# Editing a minibinder against the minor capsid protein

The target was the minor capsid protein.

Target sequence: MLRPPKTMFQDTVILKKEVIDTDDPYGEKVVAETTEINNCRFTLRTVYSGTNNDRQVVSNASIVMMSTYTTPFIDFDPSYQGAKIVFNGREYTITTINRDIEPFSRKVYQYKLGVI

Starting binder: SKEELIRLMEKLEAAEDDDVAYEAALAEFERALGSQELLFMFWDIYLLGDPDTYFEAFWEAYQEYMAQ

This is the structural model for those sequences.
Amino acid sequence: MLRPPKTMFQDTVILKKEVIDTDDPYGEKVVAETTEINNCRFTLRTVYSGTNNDRQVVSNASIVMMSTYTTPFIDFDPSYQGAKIVFNGREYTITTINRDIEPFSRKVYQYKLGVI
Amino acid sequence: SKEELIRLMEKLEAAEDDDVAYEAALAEFERALGSQELLFMFWDIYLLGDPDTYFEAFWEAYQEYMAQ
């Protein structure tokens, strides 16, 4: 298993997750919890068209977080789908969450978030 | 060449537990690729790709990049 260089993990993103205000008796108010996540890697992935004259660029972005570099290293469970990621003044929505687990320790060592 | 890049990849894997040797091998790999941009392209394919086929995916992308 190869180690990517630490210098690739210099991005900072803002995680925004809405939670219901527990003090609201009607359950209608939401508050955003925000967390600054440091030392991750934000990557735009470009999906191209399959024909010569019909070019379609579909940009999917991915955020790689590694337990050895990324702080805080959040345990992303399925409740984070639909949460927002802010990077360079743009807001993205988490659509997929991939967990990578060390074979011996069974600890999560890496998250890969797919955002749109 | 493809064979040279494979050799350098094997050198990286062999140095996995030695930080000094690993950093030296990584610098050699970057020089063989020709740029930090190509090094980061390799790592992005490795990180987001299939662990069993990532090098072949990289090699195809590398050839396409160099053909520009």

Every structure and binding outcome described here was computed, not measured.

## Mutant 1: F40H and D44E

F40H and D44E, both in binder helix 3, left the ranking about level with the starting design, the first parent. One edit made an aromatic ring smaller and polar, and the other lengthened an acid. Neither design could be placed reliably on the target, so there were no trustworthy contacts to compare.

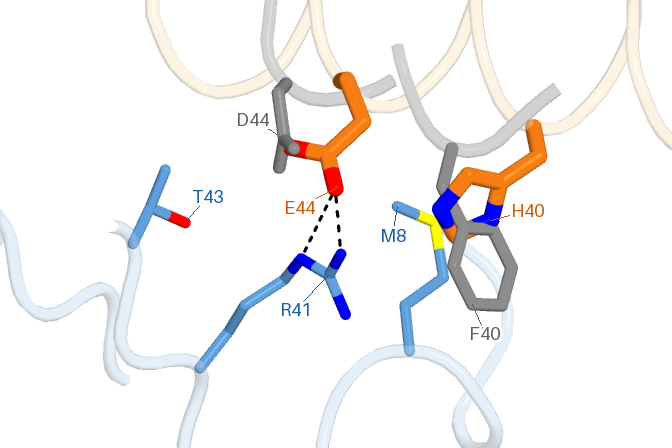
F40H and D44E near target Met8, Arg41 and Thr43, with old side chains in gray, new ones in orange and target residues in blue. Only one of the repeated predictions is pictured each time, with dashes for its possible hydrogen bonds; the text follows the consensus of the predictions, so the two can differ.

## Mutant 2: W43I and Y46M

With W43I and Y46M, the predicted effect was neutral. Two large aromatics in helix 3 gave way to smaller nonpolar side chains, but the binding mode remained uncertain and the parent was kept.

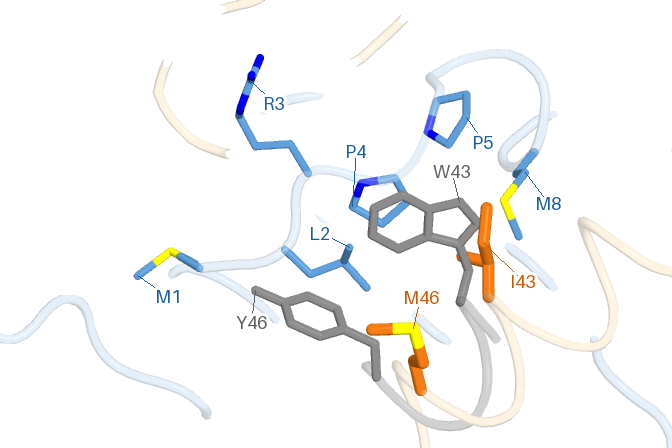
W43I and Y46M with target Met1 through Pro5 and Met8.

## Mutant 3: L47M and L48F

L47M and L48F ranked about the same as the parent and were set aside. These neighbors in helix 3 stayed hydrophobic, one turning more flexible and the other aromatic, and no dependable placement emerged.

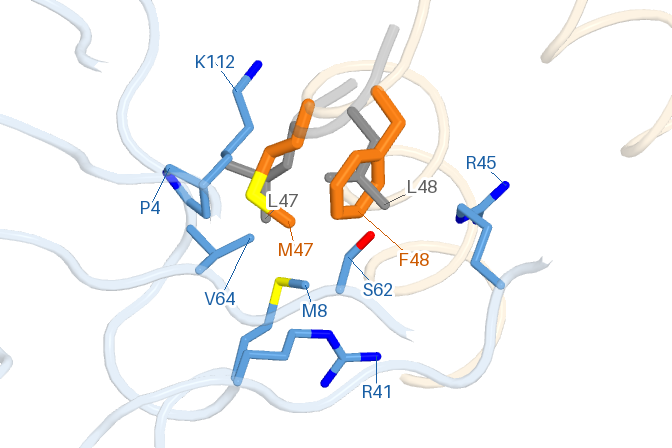
L47M and L48F with target residues including Pro4, Arg45, Ser62 and Val64.

## Mutant 4: E16Y and L47Y

The mutant carrying E16Y and L47Y ranked worse and was dropped. Tyrosines replaced an acid in a binder loop and a leucine in helix 3, adding bulk at both sites. With neither complex well defined, contacts could not explain the decline.

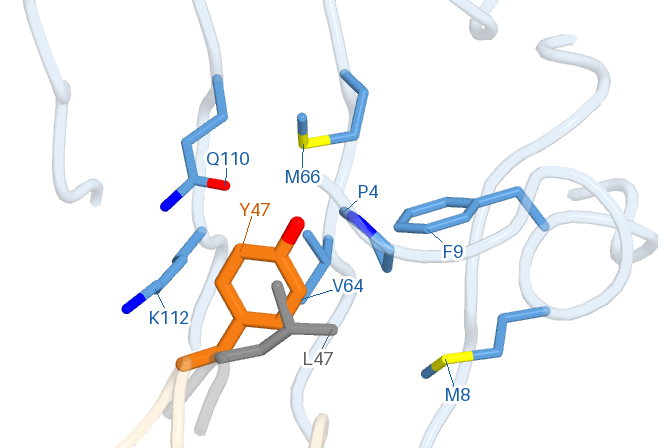
L47Y with target residues including Pro4, Phe9, Val64 and Lys112.

## Mutant 5: F40Y and L48D

Pairing F40Y with L48D made no appreciable difference to the prediction. Helix 3 gained a hydroxyl on one ring and traded a leucine for a negative charge. The binder's position stayed unresolved, and neither edit was retained.

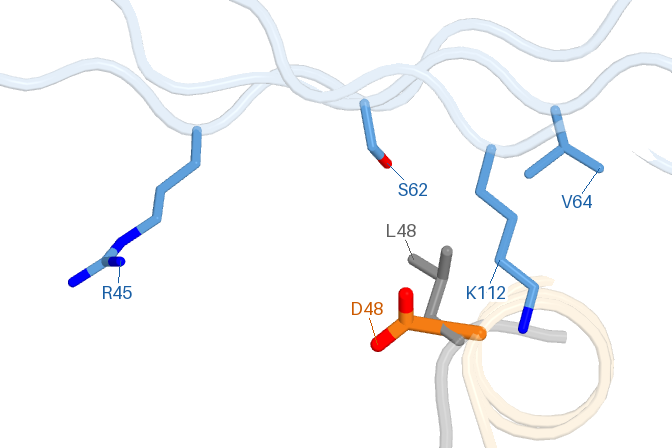
L48D beside target Arg45, Ser62, Val64 and Lys112.

## Mutant 6: Y22E and L47E

Y22E and L47E came out behind in the prediction, so the parent stayed. Glutamates replaced an aromatic in helix 2 and a leucine in helix 3. The loss of nonpolar surface may have hurt, but there was no reliable complex to support that inference.

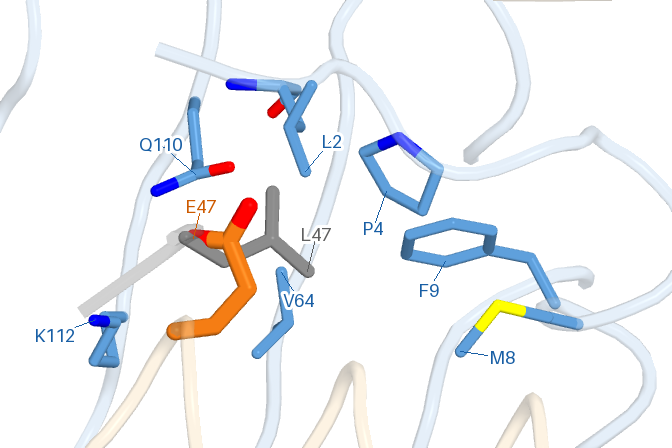
L47E with target residues including Pro4, Val64, Gln110 and Lys112.

## Mutant 7: E16M and D19L

E16M and D19L were expected to leave affinity much as it was, and were not kept. They turned two acids, in the binder's loop and helix 2, into hydrophobic residues without settling where the binder sat.

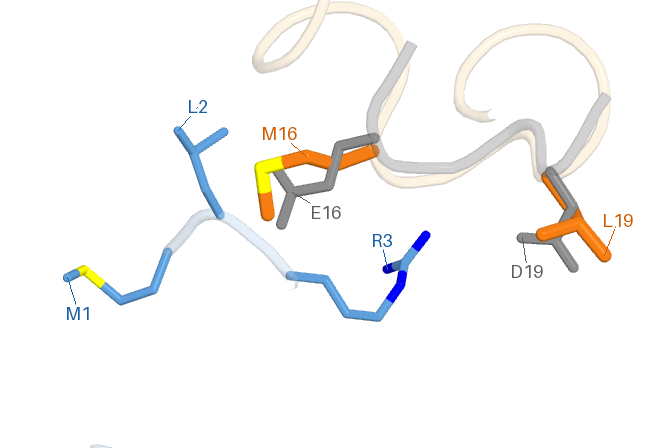
E16M and D19L near target Met1, Leu2 and Arg3.

## Mutant 8: E16W and Y22Q

After E16W and Y22Q, the design ranked alongside the parent and did not replace it. The loop acquired a large indole while helix 2 exchanged a ring for an amide. Its orientation on the target was still doubtful.

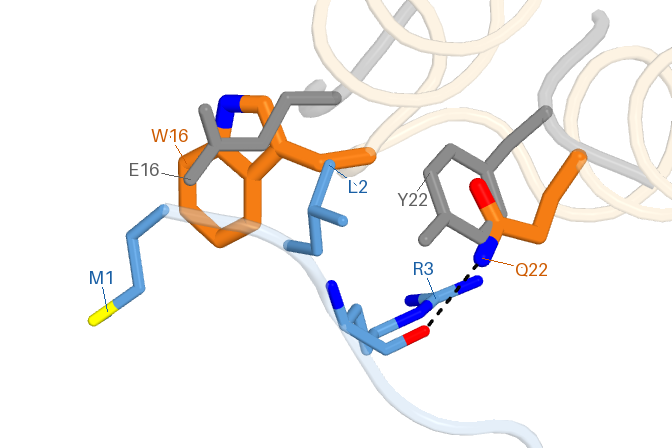
E16W and Y22Q near target Met1, Leu2 and Arg3.

## Mutant 9: D19G and F40D

The predicted effect of D19G with F40D was negligible, and the parent stood. Glycine removed a side chain from helix 2, and aspartate replaced a ring in helix 3. Since neither design had a dependable binding mode, the tie said little about whether these positions mattered.

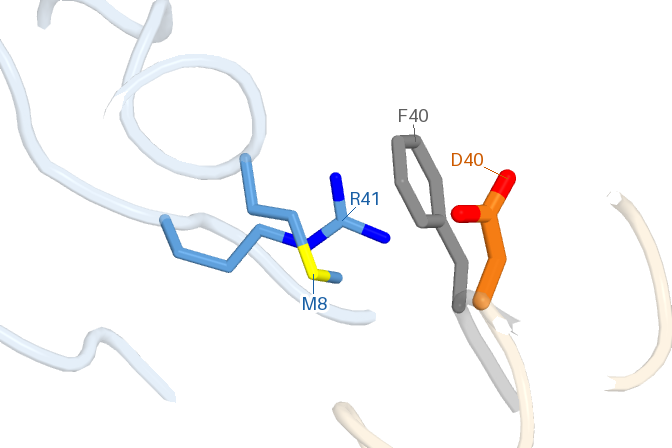
F40D near target Met8 and Arg41.

## Mutant 10: F40Y and W43F

With F40Y and W43F in helix 3, the binder was predicted to bind far more tightly, and it became the parent. A well-defined complex appeared for the first time. Binder Phe43 lay against target Leu2, Arg3, Pro4, Pro5 and Met8. Binder Tyr40 rested on target Pro5, Thr7 and Met8 and hydrogen-bonded with that threonine, including its backbone.

Aromatic faces generally suit proline rings and methionine, while tyrosine adds a hydroxyl that phenylalanine lacks. The smaller ring at position 43 may have let this stretch of target approach closely enough for both kinds of interaction. Neither edit could take sole credit, and F40Y had brought no gain alongside L48D.

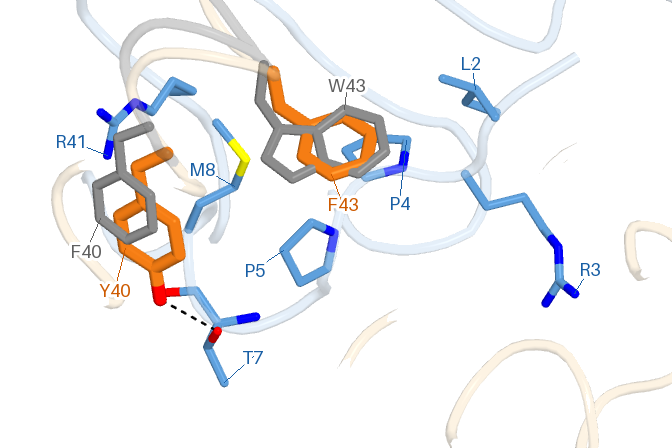
F40Y and W43F with target Leu2 through Pro5, Thr7, Met8 and Arg41.

## Mutant 11: L26M and E64R

L26M and E64R came out level with the new parent and were not adopted. In helix 2, binder Leu26 had only grazed target Pro5, and methionine made similarly light contact with target Arg3 and Pro5. Position 64 in helix 4 had no consistent partner with either charge. Binder Phe43 lost its packing against target Arg3, at no evident net cost.

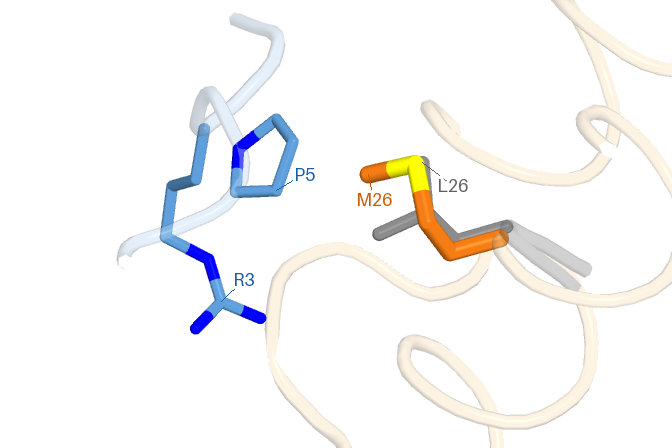
L26M beside target Arg3 and Pro5.

## Mutant 12: L26W and Y54F

L26W together with Y54F was expected to reduce affinity, so the parent was kept. Binder Trp26 pressed against target Pro5, which leucine had only brushed. In helix 4, however, Phe54 lost the tyrosine's faint contact with target Leu2, and binder Leu48 no longer lay against target Val64. The bulky tryptophan may have shifted the binder, although the edits were not separated. A fuller contact at one site did not guarantee a better interface.

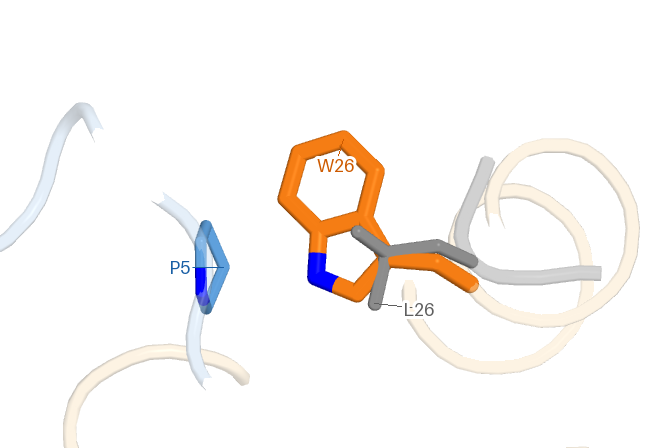
L26W beside target Pro5.

## Mutant 13: M9R and E64R

M9R and E64R ranked better, and both were carried forward. In helix 1, binder Arg9 skimmed target Leu2 just as methionine had, while binder Arg64, like the glutamate, made no lasting target contact. The contacts did not explain the gain. E64R had also been part of a neutral pair, which hinted at a role for M9R without isolating it.

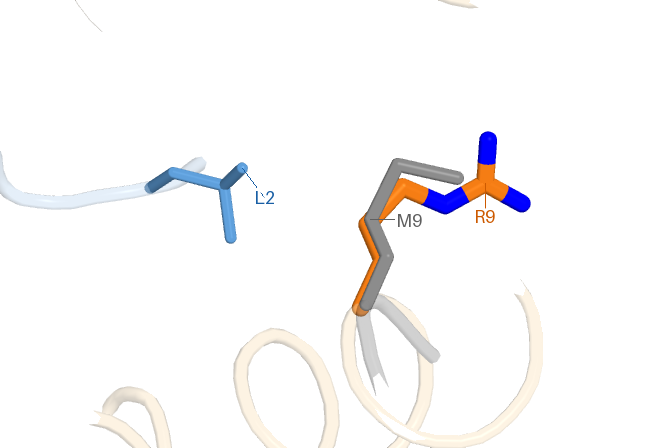
M9R near target Leu2.

## Mutant 14: A14E and F43W

Introducing A14E and F43W gave a mutant predicted to bind far more weakly, and it was discarded. Position 14 in helix 1 had no regular target contact before or after. The restored binder Trp43 touched the same target residues as phenylalanine, but its neighbors suffered. Binder Tyr40 lost its packing with target Pro5 and its hydrogen bond to the target Thr7 backbone, and binder Phe42 lost its packing with target Leu2. The larger ring plausibly pushed the target segment out of position.

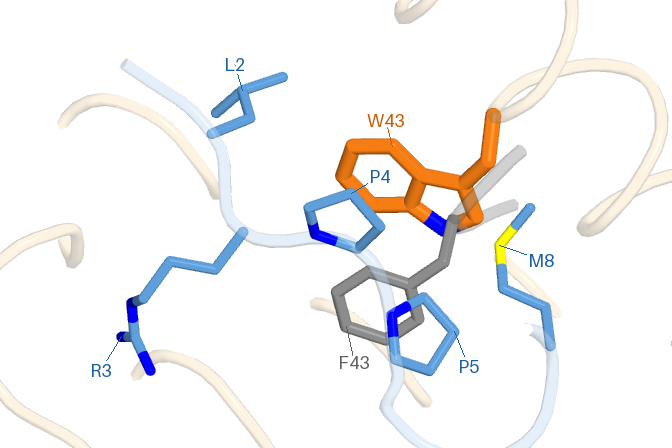
F43W with target Leu2, Arg3, Pro4, Pro5 and Met8.

## Mutant 15: L12F and F43W

L12F with F43W fell far behind in the prediction and was rejected. In helix 1, binder Phe12 made fuller contact with target Leu2 than leucine had, yet binder Tyr40 and Phe42 lost the same interactions as in the previous mutant. The same damage with a different accompanying edit pointed toward the tryptophan as the likely cause.

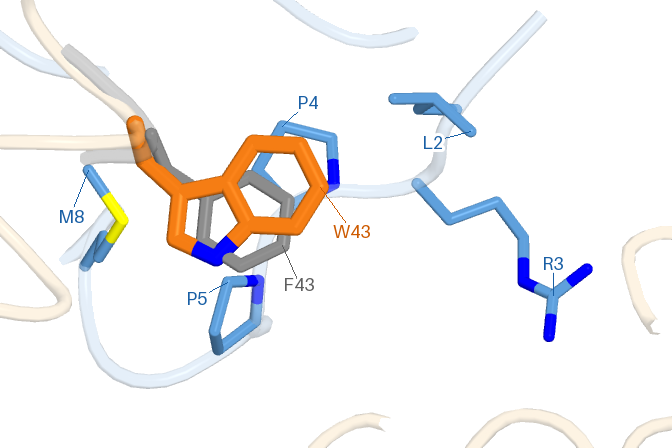
F43W among target Leu2 through Pro5 and Met8.

## Mutant 16: F43W and Y46R

For F43W and Y46R, the predicted effect was strongly negative, and the parent remained. Binder Tyr46 in helix 3 had both covered target Leu2 and hydrogen-bonded to its backbone, a double role suited to a ring bearing a hydroxyl. Arginine did neither. Binder Trp43 kept the same partners, but binder Tyr40 again lost its backbone hydrogen bond, and binder Phe42 its hold on target Leu2. This fitted crowding by tryptophan, though the separate cost of Y46R was unknown.

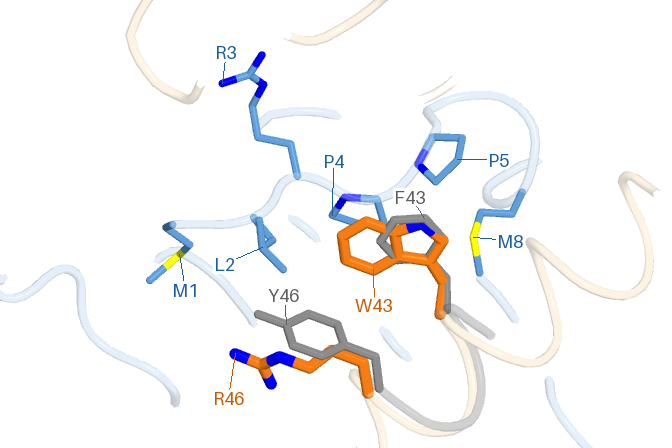
F43W and Y46R with target Met1 through Pro5 and Met8.

## Mutant 17: E16A and D44E

E16A and D44E left predicted affinity essentially unchanged and were not retained. In the binder's loop, Glu16 had lain against target Met1, hydrogen-bonded to its backbone and used its own backbone to bond with target Arg3. Alanine touched both only lightly.

Meanwhile, binder Glu44 preserved the aspartate's salt bridge to target Arg41, and its longer side chain added packing and a hydrogen bond with target Thr43. Binder Arg9 and Leu12 settled against target Leu2, and binder Glu13 bonded to the target Met1 backbone. Gains and losses may have cancelled.

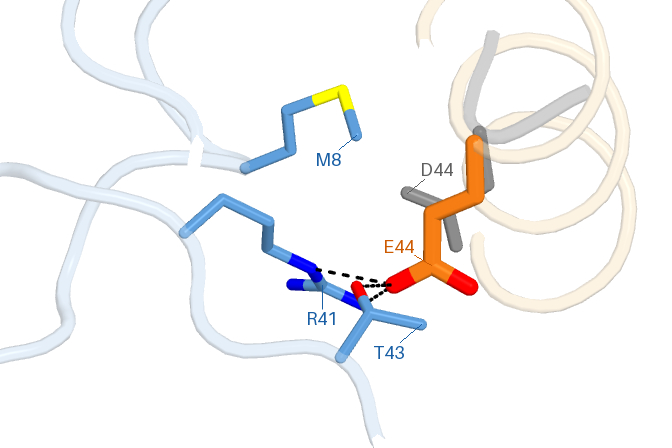
D44E near target Met8, Arg41 and Thr43.

## Mutant 18: S1G and A57N

S1G and A57N came out ahead in the prediction and passed into the parent. Glycine replaced the binder's N-terminal serine, and a polar amide replaced a methyl group in helix 4. Neither position engaged the target consistently before or after, leaving the improvement unexplained by contacts.

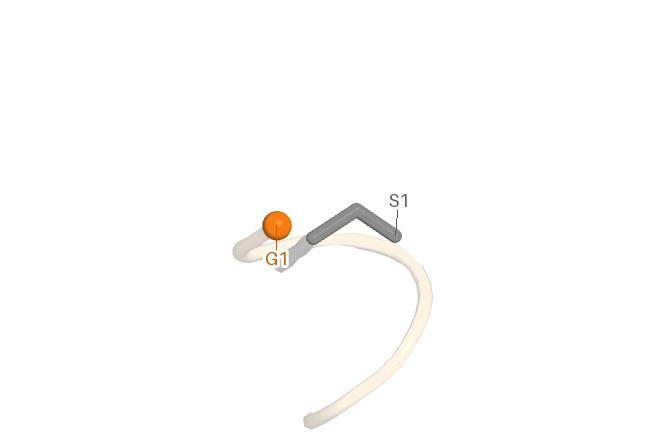
S1G, with no target residue close enough to be drawn.

## Mutant 19: D18Y and Q36S

The mutant with D18Y and Q36S ranked far worse and was dropped. Binder Asp18, in a loop, had made only glancing contact with target Arg3, as had Gln36 in binder helix 3 with target Thr7. Even so, the mutant could no longer be placed reliably. Removing a negative charge near an arginine may have contributed, but such light contacts did not account for so large a fall.

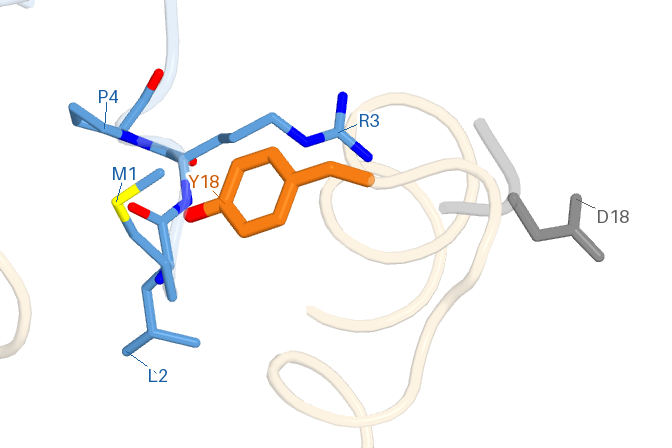
D18Y, laid onto the parent's pose, with target Met1, Leu2, Arg3 and Pro4.

## The resulting design

The best design was mutant 18, which carried S1G, M9R, F40Y, W43F, A57N and E64R. It ranked far better than the start and had a confidently predicted interface.

Final binder: GKEELIRLREKLEAAEDDDVAYEAALAEFERALGSQELLYMFFDIYLLGDPDTYFENFWEAYQRYMAQ

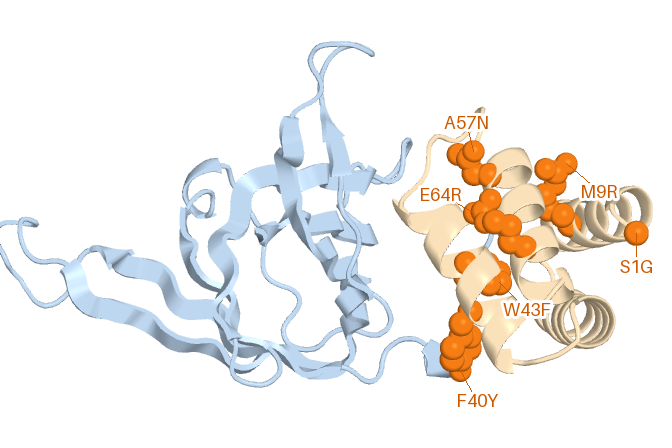
The final complex, with the target in pale blue, the binder in pale orange and side chains that differ from the start as orange spheres.

## What this target wants from a binder

The predictions favored aromatic side chains on helix 3 that cradled the target's N-terminal segment. Binder Phe43 sat at the center, against the target's Leu2 to Pro5 stretch and Met8. On either side, binder Tyr40 and Tyr46 combined ring packing with hydrogen bonds to the backbone of target Thr7 and Leu2, respectively. Binder Leu12, Glu13 and Phe42 also enclosed target Leu2.

Around this core, the favored design matched acids to arginines, pairing binder Asp19 with target Arg3 and binder Asp44 with target Arg41. Glutamate also made the latter bridge. Binder Glu16 and Tyr22 added hydrogen bonds to the backbone of target Met1 and Arg3. Aliphatic side chains extended the interface toward the target's strands: binder Leu47 met target Pro4 and Val64 and bonded through its backbone to target Lys112, while binder Leu48 met target Thr43, Arg45 and Ser62.

The predictions argued most consistently against tryptophan at binder position 43, where a single ring appeared to leave room for neighboring contacts. They also disfavored pairs of edits that included L26W, Y46R, L47Y or L47E, as well as D18Y with Q36S, although none of those edits was tried alone.